The binder covers a patch on a thioredoxin family protein from Euryarchaeota, where nonpolar and polar side chains from helices and loops lie side by side.

Target sequence: MAIKVINFYQEGCMGCEEQAPILHEVEQNLGITIEEIDAVKNPHYIKEYNLRVTPTTLVIEDDRVRERMEGLVHREDLETAIRRHLPRPLPG

The starting design is a helical minibinder of 88 residues: NKKKEEEEEEEELEDLKTYLTAIIFIINNLIEKGKEDPEMRRLKRKFERLKEEFFKKKDEKDLKLFEKFKKKLEKLKKEVEEVLKKNQ

Predicted structure:
Amino acid sequence: MAIKVINFYQEGCMGCEEQAPILHEVEQNLGITIEEIDAVKNPHYIKEYNLRVTPTTLVIEDDRVRERMEGLVHREDLETAIRRHLPRPLPG
Amino acid sequence: NKKKEEEEEEEELEDLKTYLTAIIFIINNLIEKGKEDPEMRRLKRKFERLKEEFFKKKDEKDLKLFEKFKKKLEKLKKEVEEVLKKNQ
Repeated sequence: MAIKVINFYQEGCMGCEEQAPILHEVEQNLGITIEEIDAVKNPHYIKEYNLRVTPTTLVIEDDRVRERMEGLVHREDLETAIRRHLPRPLPG
Repeated sequence: NKKKEEEEEEEELEDLKTYLTAIIFIINNLIEKGKEDPEMRRLKRKFERLKEEFFKKKDEKDLKLFEKFKKKLEKLKKEVEEVLKKNQ
């Protein structure tokens, strides 16, 4: 069971700039990688994921979108959404 | 034949919608850069209405409708760019 977390941004977008350090904190806290893709430079993703705004963060599992977070997402909400799809940590 | 032509028109329409969504992202960013300018605030109101209409109708399969959106959005983009140019 593998998940992919992708943040779609746009260069110079203020919400995206605010989102970026939050993404990095979540990566560190959860031990994951969040892929960051410029939606304007890669517009085929707009169609593929029906993007409506930047930033948009998706959690994808088995090629299906499990979480869709549009606009700025605060650290706790982002971590909670991602954790729902991570393997449970080992006890202890 | 009709089946093939319908698939090509549908693909053309979805490509147009994708292009227009990218234009909307660009306009939004440009407006934010100039948000202190009164002319930009006027353009922002126009943009928000146009953006709302576009997404409300995004699932429609009317190519001519989205060609009209294209004209409006491209014109708006130019207007926003001109305001930013004056402020530089």

The patch includes the target's helical M14, V40, P43, I46 and K47, along with loop residues such as Q10, C13, N50, R52 and T54. All structures and binding outcomes here come from computation, not measurement. Each step changes binder residues in the best design so far and is compared with that design.

Step 1. What do D15E, F25M and N29Y do to the starting design?

Result: The calculation strongly disfavors them. In the binder's first helix, D15 grazes target K47, F25 lies against target V40, I46 and the L51–T54 loop, and N29 hydrogen-bonds to the backbone of target E11. The variant has no reliable placement, so the cause cannot be singled out.

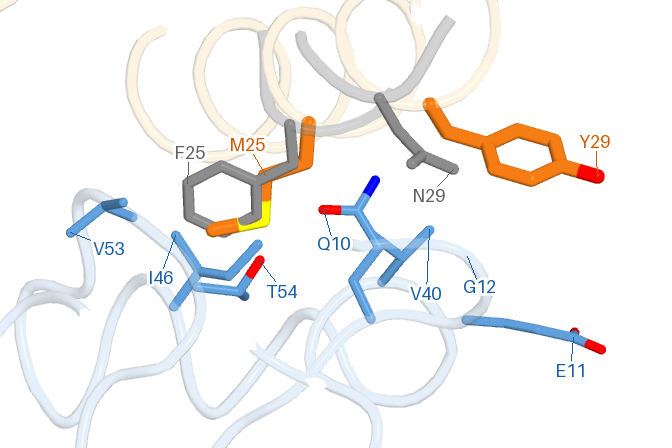
F25M and N29Y near target Q10, V40 and T54, with old side chains gray, new ones orange and target residues blue. Only one of the repeated predictions is pictured each time, with dashes for its possible hydrogen bonds; the discussion ignores those that don't recur across predictions.

Step 2. How does N29Y fare alongside E32H and F55L?

Result: The set is predicted to be highly deleterious, and no dependable complex emerges. Originally, binder E32 rests on target M14, and F55, in the second helix, on target R52. Tyrosine may be too bulky at 29, but it is never tested alone.

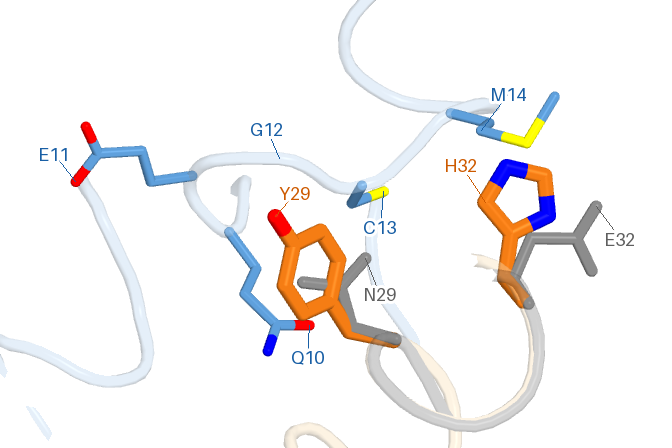
N29Y and E32H, overlaid on the earlier pose, with target Q10, E11 and M14.

Step 3. What about F55W alone?

Result: It is predicted to be neutral and is not kept. Tryptophan lies against target R52 as phenylalanine does, plausibly because either flat ring suits arginine. Binder E14 loses its contact with target K47.

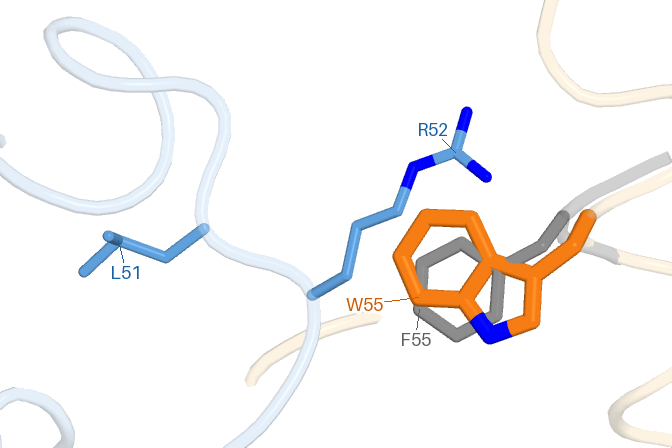
F55W beside target L51 and R52.

Step 4. What follows from A22G, F25A and I26V?

Result: The calculation heavily disfavors the trio. Each shrinks a first-helix side chain at or near target V40. The binder can no longer be placed with confidence, perhaps because too much nonpolar surface goes at once.

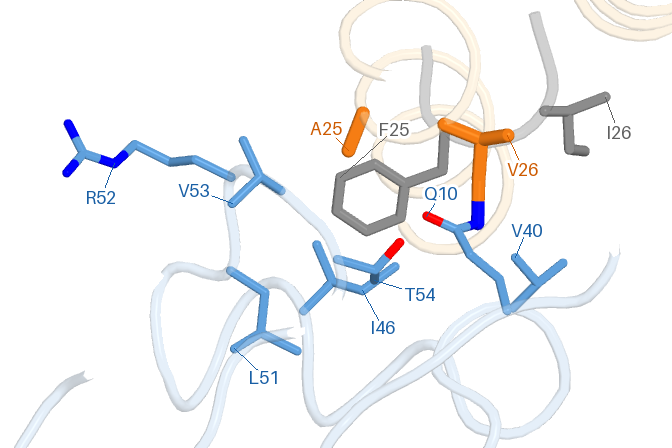
F25A and I26V with target V40, I46 and R52.

Step 5. How do E14R, F25T and K58L perform?

Result: A large deleterious effect is predicted, with no trustworthy pose. Arginine brings positive charge near target K47, threonine replaces the broadly contacting ring at 25, and leucine cannot make the side-chain hydrogen bond expected between binder loop residue K58 and target N50. Any of these could contribute.

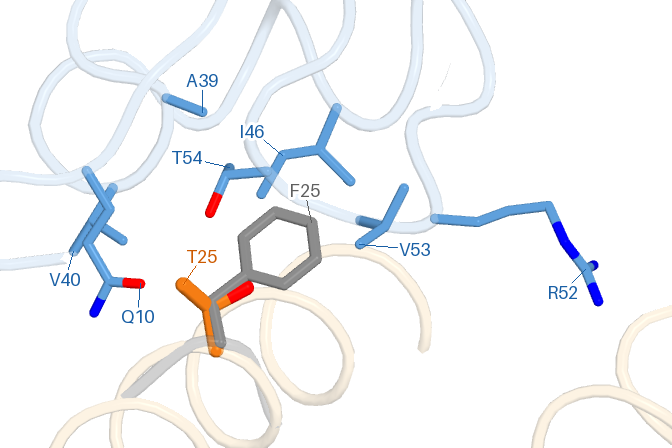
F25T, overlaid on the earlier pose, with target V40, I46 and T54.

Step 6. What does F55Y do?

Result: It is plainly disfavored by the calculation. Tyrosine keeps the contact with target R52 and adds a hydrogen bond to its backbone, so the contacts do not explain the decline.

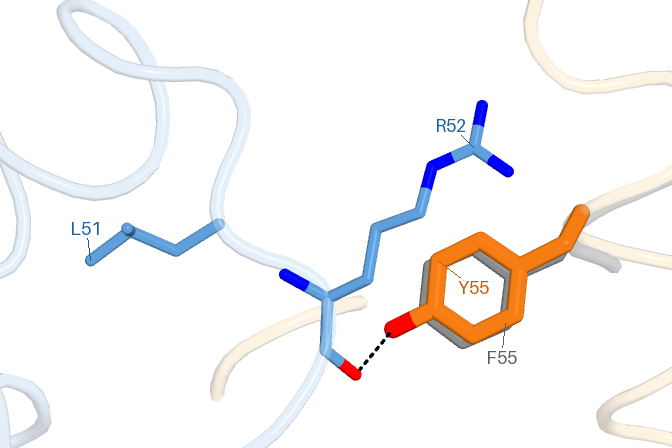
F55Y next to target L51 and R52.

Step 7. And F55Y together with E14M and N29D?

Result: This combination is predicted to be severely deleterious, leaving the binding arrangement uncertain. Methionine removes the negative charge near target K47, while aspartate lacks the donor group that asparagine offers the backbone of target E11. Their separate costs are unknown.

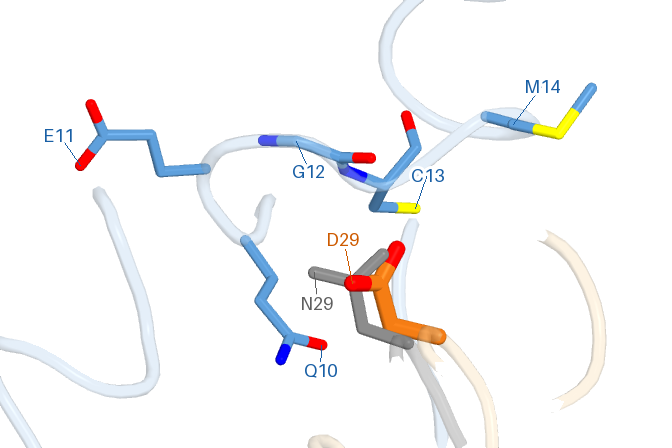
N29D beside target Q10, E11 and G12.

Step 8. How does I26S compare?

Result: The calculation disfavors it. Isoleucine rests on target V40, whereas serine only brushes target Q10, and binder N29 stops leaning on Q10. Serine appears to give up a nonpolar contact without gaining a firm polar one.

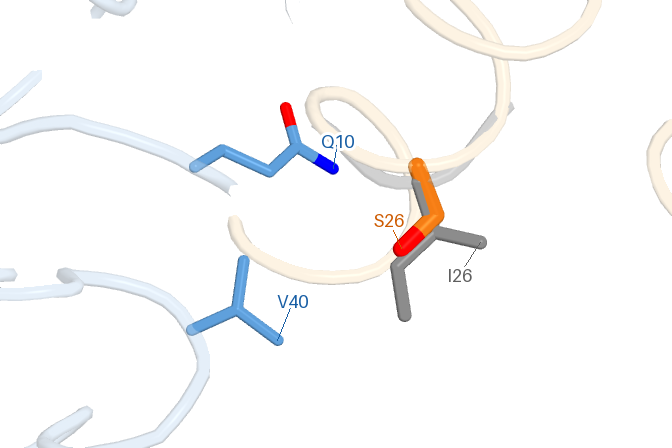
I26S with target Q10 and V40.

Step 9. What comes of E32D, K35S and F55L?

Result: They are strongly disfavored, and the model finds no convincing pose. The changes shorten binder E32 and loop residue K35, both near target M14, and remove the aromatic ring beside target R52. F55L recurs from step 2, though neither step isolates it.

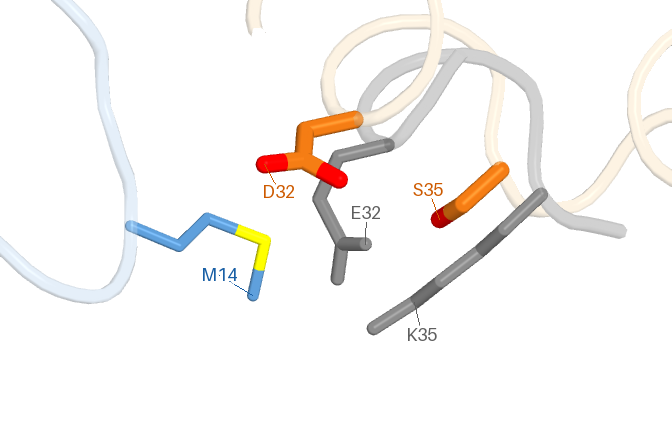
E32D and K35S near target M14.

Step 10. What happens with T18Y, A22Q and K35Y?

Result: The prediction is sharply deleterious. In the first helix, Y18 trades threonine's contact with target P43 for K47 and N50 while keeping I46. Binder Q22 reaches target P43 and I46 and hydrogen-bonds to the V40 backbone. Binder Y35 has no lasting partner, and E14 leaves target K47. The larger side chains may crowd the target's helix.

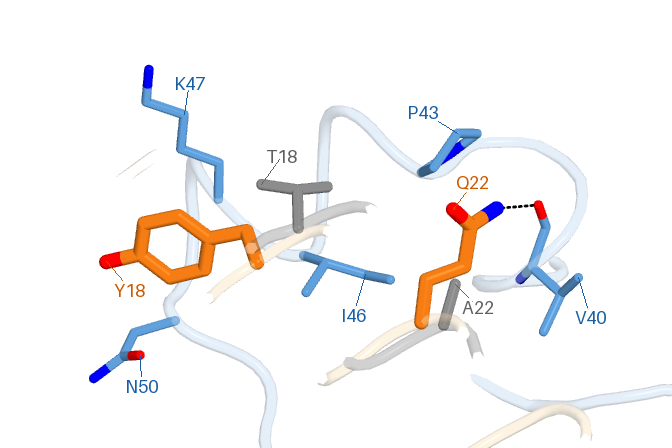
T18Y and A22Q with target V40, P43, I46 and K47.

Step 11. What is the effect of E14D, F25I and K35P?

Result: The calculation favors them, and this becomes the best design so far. Binder D14 forms a salt bridge with target K47. I25 touches only target R52 and T54, giving up the ring's wider contacts and its backbone hydrogen bond to target Q10, while P35 makes no stable contact. Binder N29 switches its hydrogen bonding from target E11 to Q10 and T54, and binder K33 meets target M14. The helix may settle more comfortably, but the credit belongs to the set.

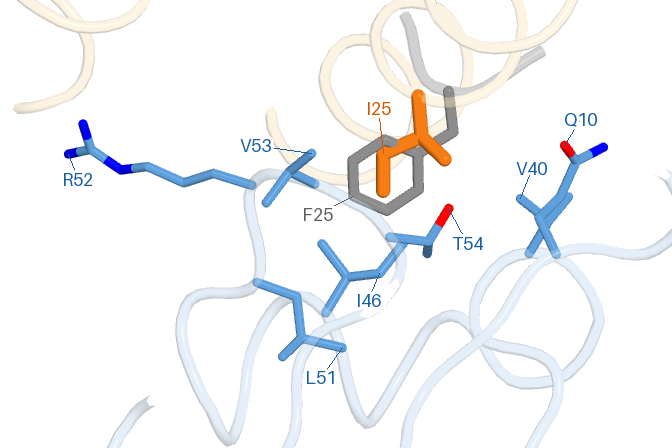
F25I with target V40, I46, R52 and T54.

Step 12. How do N29L, E32W and F55W affect this design?

Result: They are predicted to be very deleterious, with no credible placement. Leucine cannot reproduce the hydrogen bonds from binder N29 to target Q10 and T54, and tryptophan adds bulk where binder E32 skims target M14 and G15. F55W was neutral earlier, which casts suspicion on the other two.

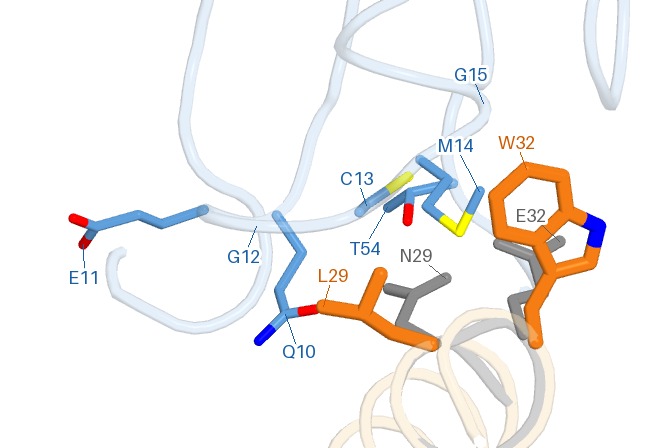
N29L and E32W, overlaid on the earlier pose, with target Q10, M14 and T54.

Step 13. What about K2L, E32D and E52D?

Result: These are predicted to be beneficial, and all are carried forward. Binder positions 2 and 52, in the first and second helices, have no persistent target contact before or after, and D32 only grazes target M14. The contacts leave the gain unexplained.

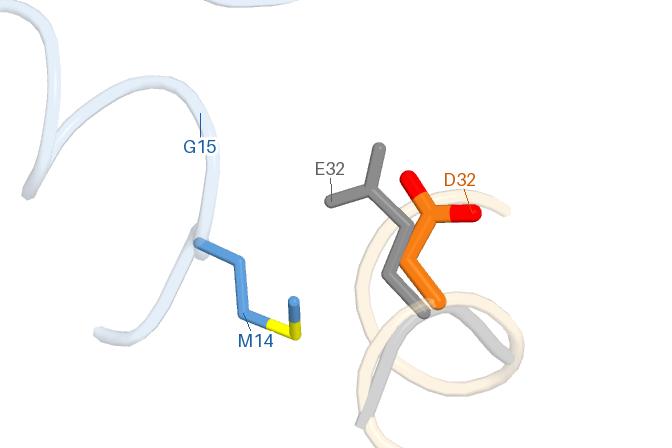
E32D near target M14 and G15.

Step 14. What does I26T do?

Result: The calculation favors it, and it is kept. Threonine gives up isoleucine's contact with target V40 but hydrogen-bonds to target Q10, while binder A22 now rests on V40. Serine made no such bond in step 8. Threonine's branching may position the hydroxyl better, although the surrounding design also differs.

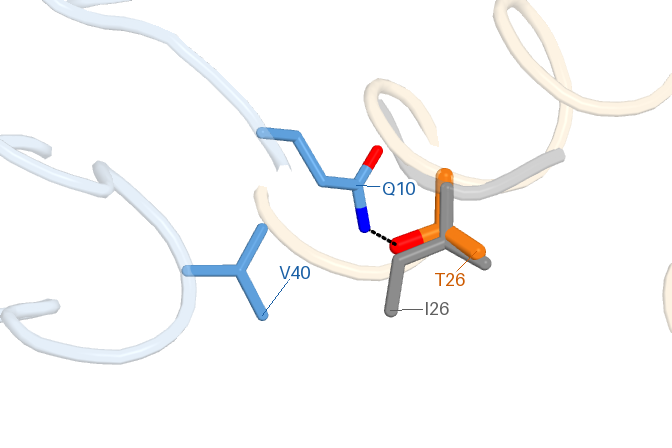
I26T with target Q10 and V40.

Step 15. How does N29P fare?

Result: It is strongly disfavored. Proline touches target Q10 and C13 but loses asparagine's hydrogen bonds to Q10 and T54. The binder's T26 bond to target Q10 and A22 contact with target V40 also vanish. Proline probably both removes a polar anchor and distorts the helix.

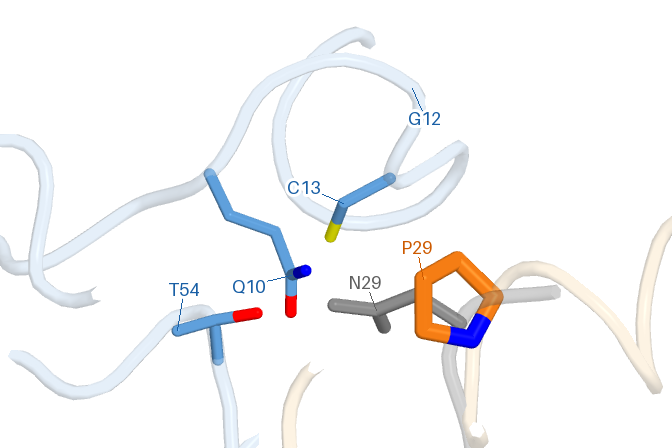
N29P with target Q10, C13 and T54.

Step 16. What about A22L?

Result: It is predicted to be deleterious. Leucine keeps alanine's contact with target V40 and adds I46, but binder D14 no longer lies against target K47. The extra bulk may nudge the helix out of position.

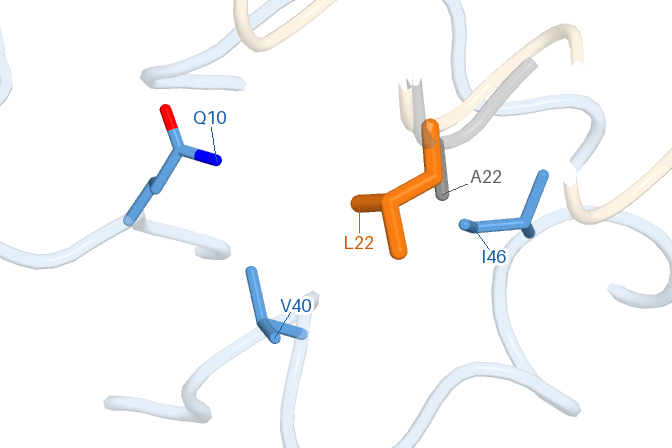
A22L beside target V40 and I46.

Step 17. And A22G?

Result: The change is predicted to be neutral, so alanine stays. Glycine only skims target V40 and I46, suggesting that smallness matters more here than alanine's contact with V40.

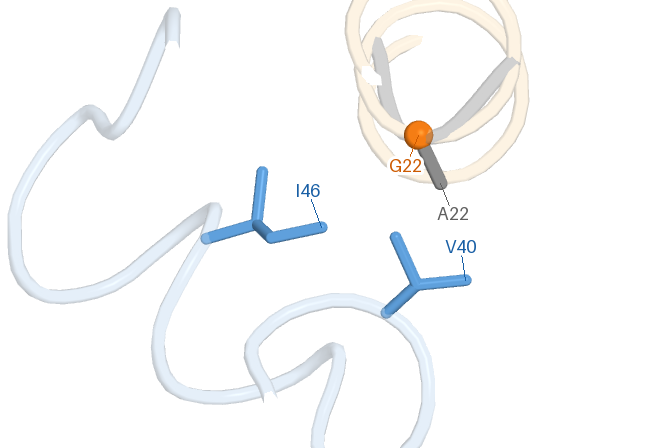
A22G beside target V40 and I46.

The overall best is the design from step 14, carrying K2L, E14D, F25I, I26T, E32D, K35P and E52D. The calculation favors it greatly over the start and models its interface confidently.

Final sequence: NLKKEEEEEEEELDDLKTYLTAIIITINNLIDKGPEDPEMRRLKRKFERLKDEFFKKKDEKDLKLFEKFKKKLEKLKKEVEEVLKKNQ

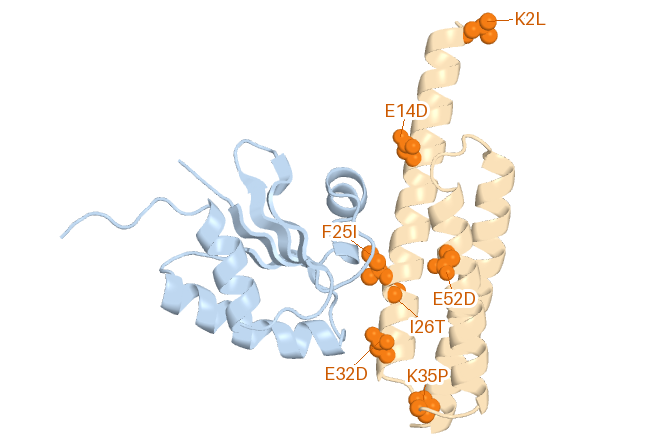
The final complex, with the target pale blue, the binder pale orange and side chains that differ from the start as orange spheres.

What does this target want from a binder? The predictions favor a helix with compact side chains along the nonpolar patch: T18 and T21 against target I46, a small residue at 22 by target V40, and I25 against target R52 and T54. They favor hydrogen-bonding side chains at T26 and N29, which share target Q10, with N29 also reaching target T54. Around this core, the best design has acidic D14 paired with target K47, K33 on target M14, and K58 bonded to target N50, though none is tested alone. Phenylalanine or tryptophan suits position 55, beside target R52.

The predictions argue against leucine at 22, proline at 29 and, in the starting design, serine at 26 and tyrosine at 55. Every variant that replaces N29 is strongly disfavored, although only proline is isolated. Extra contacts alone are a poor guide, since several disfavored variants gain them.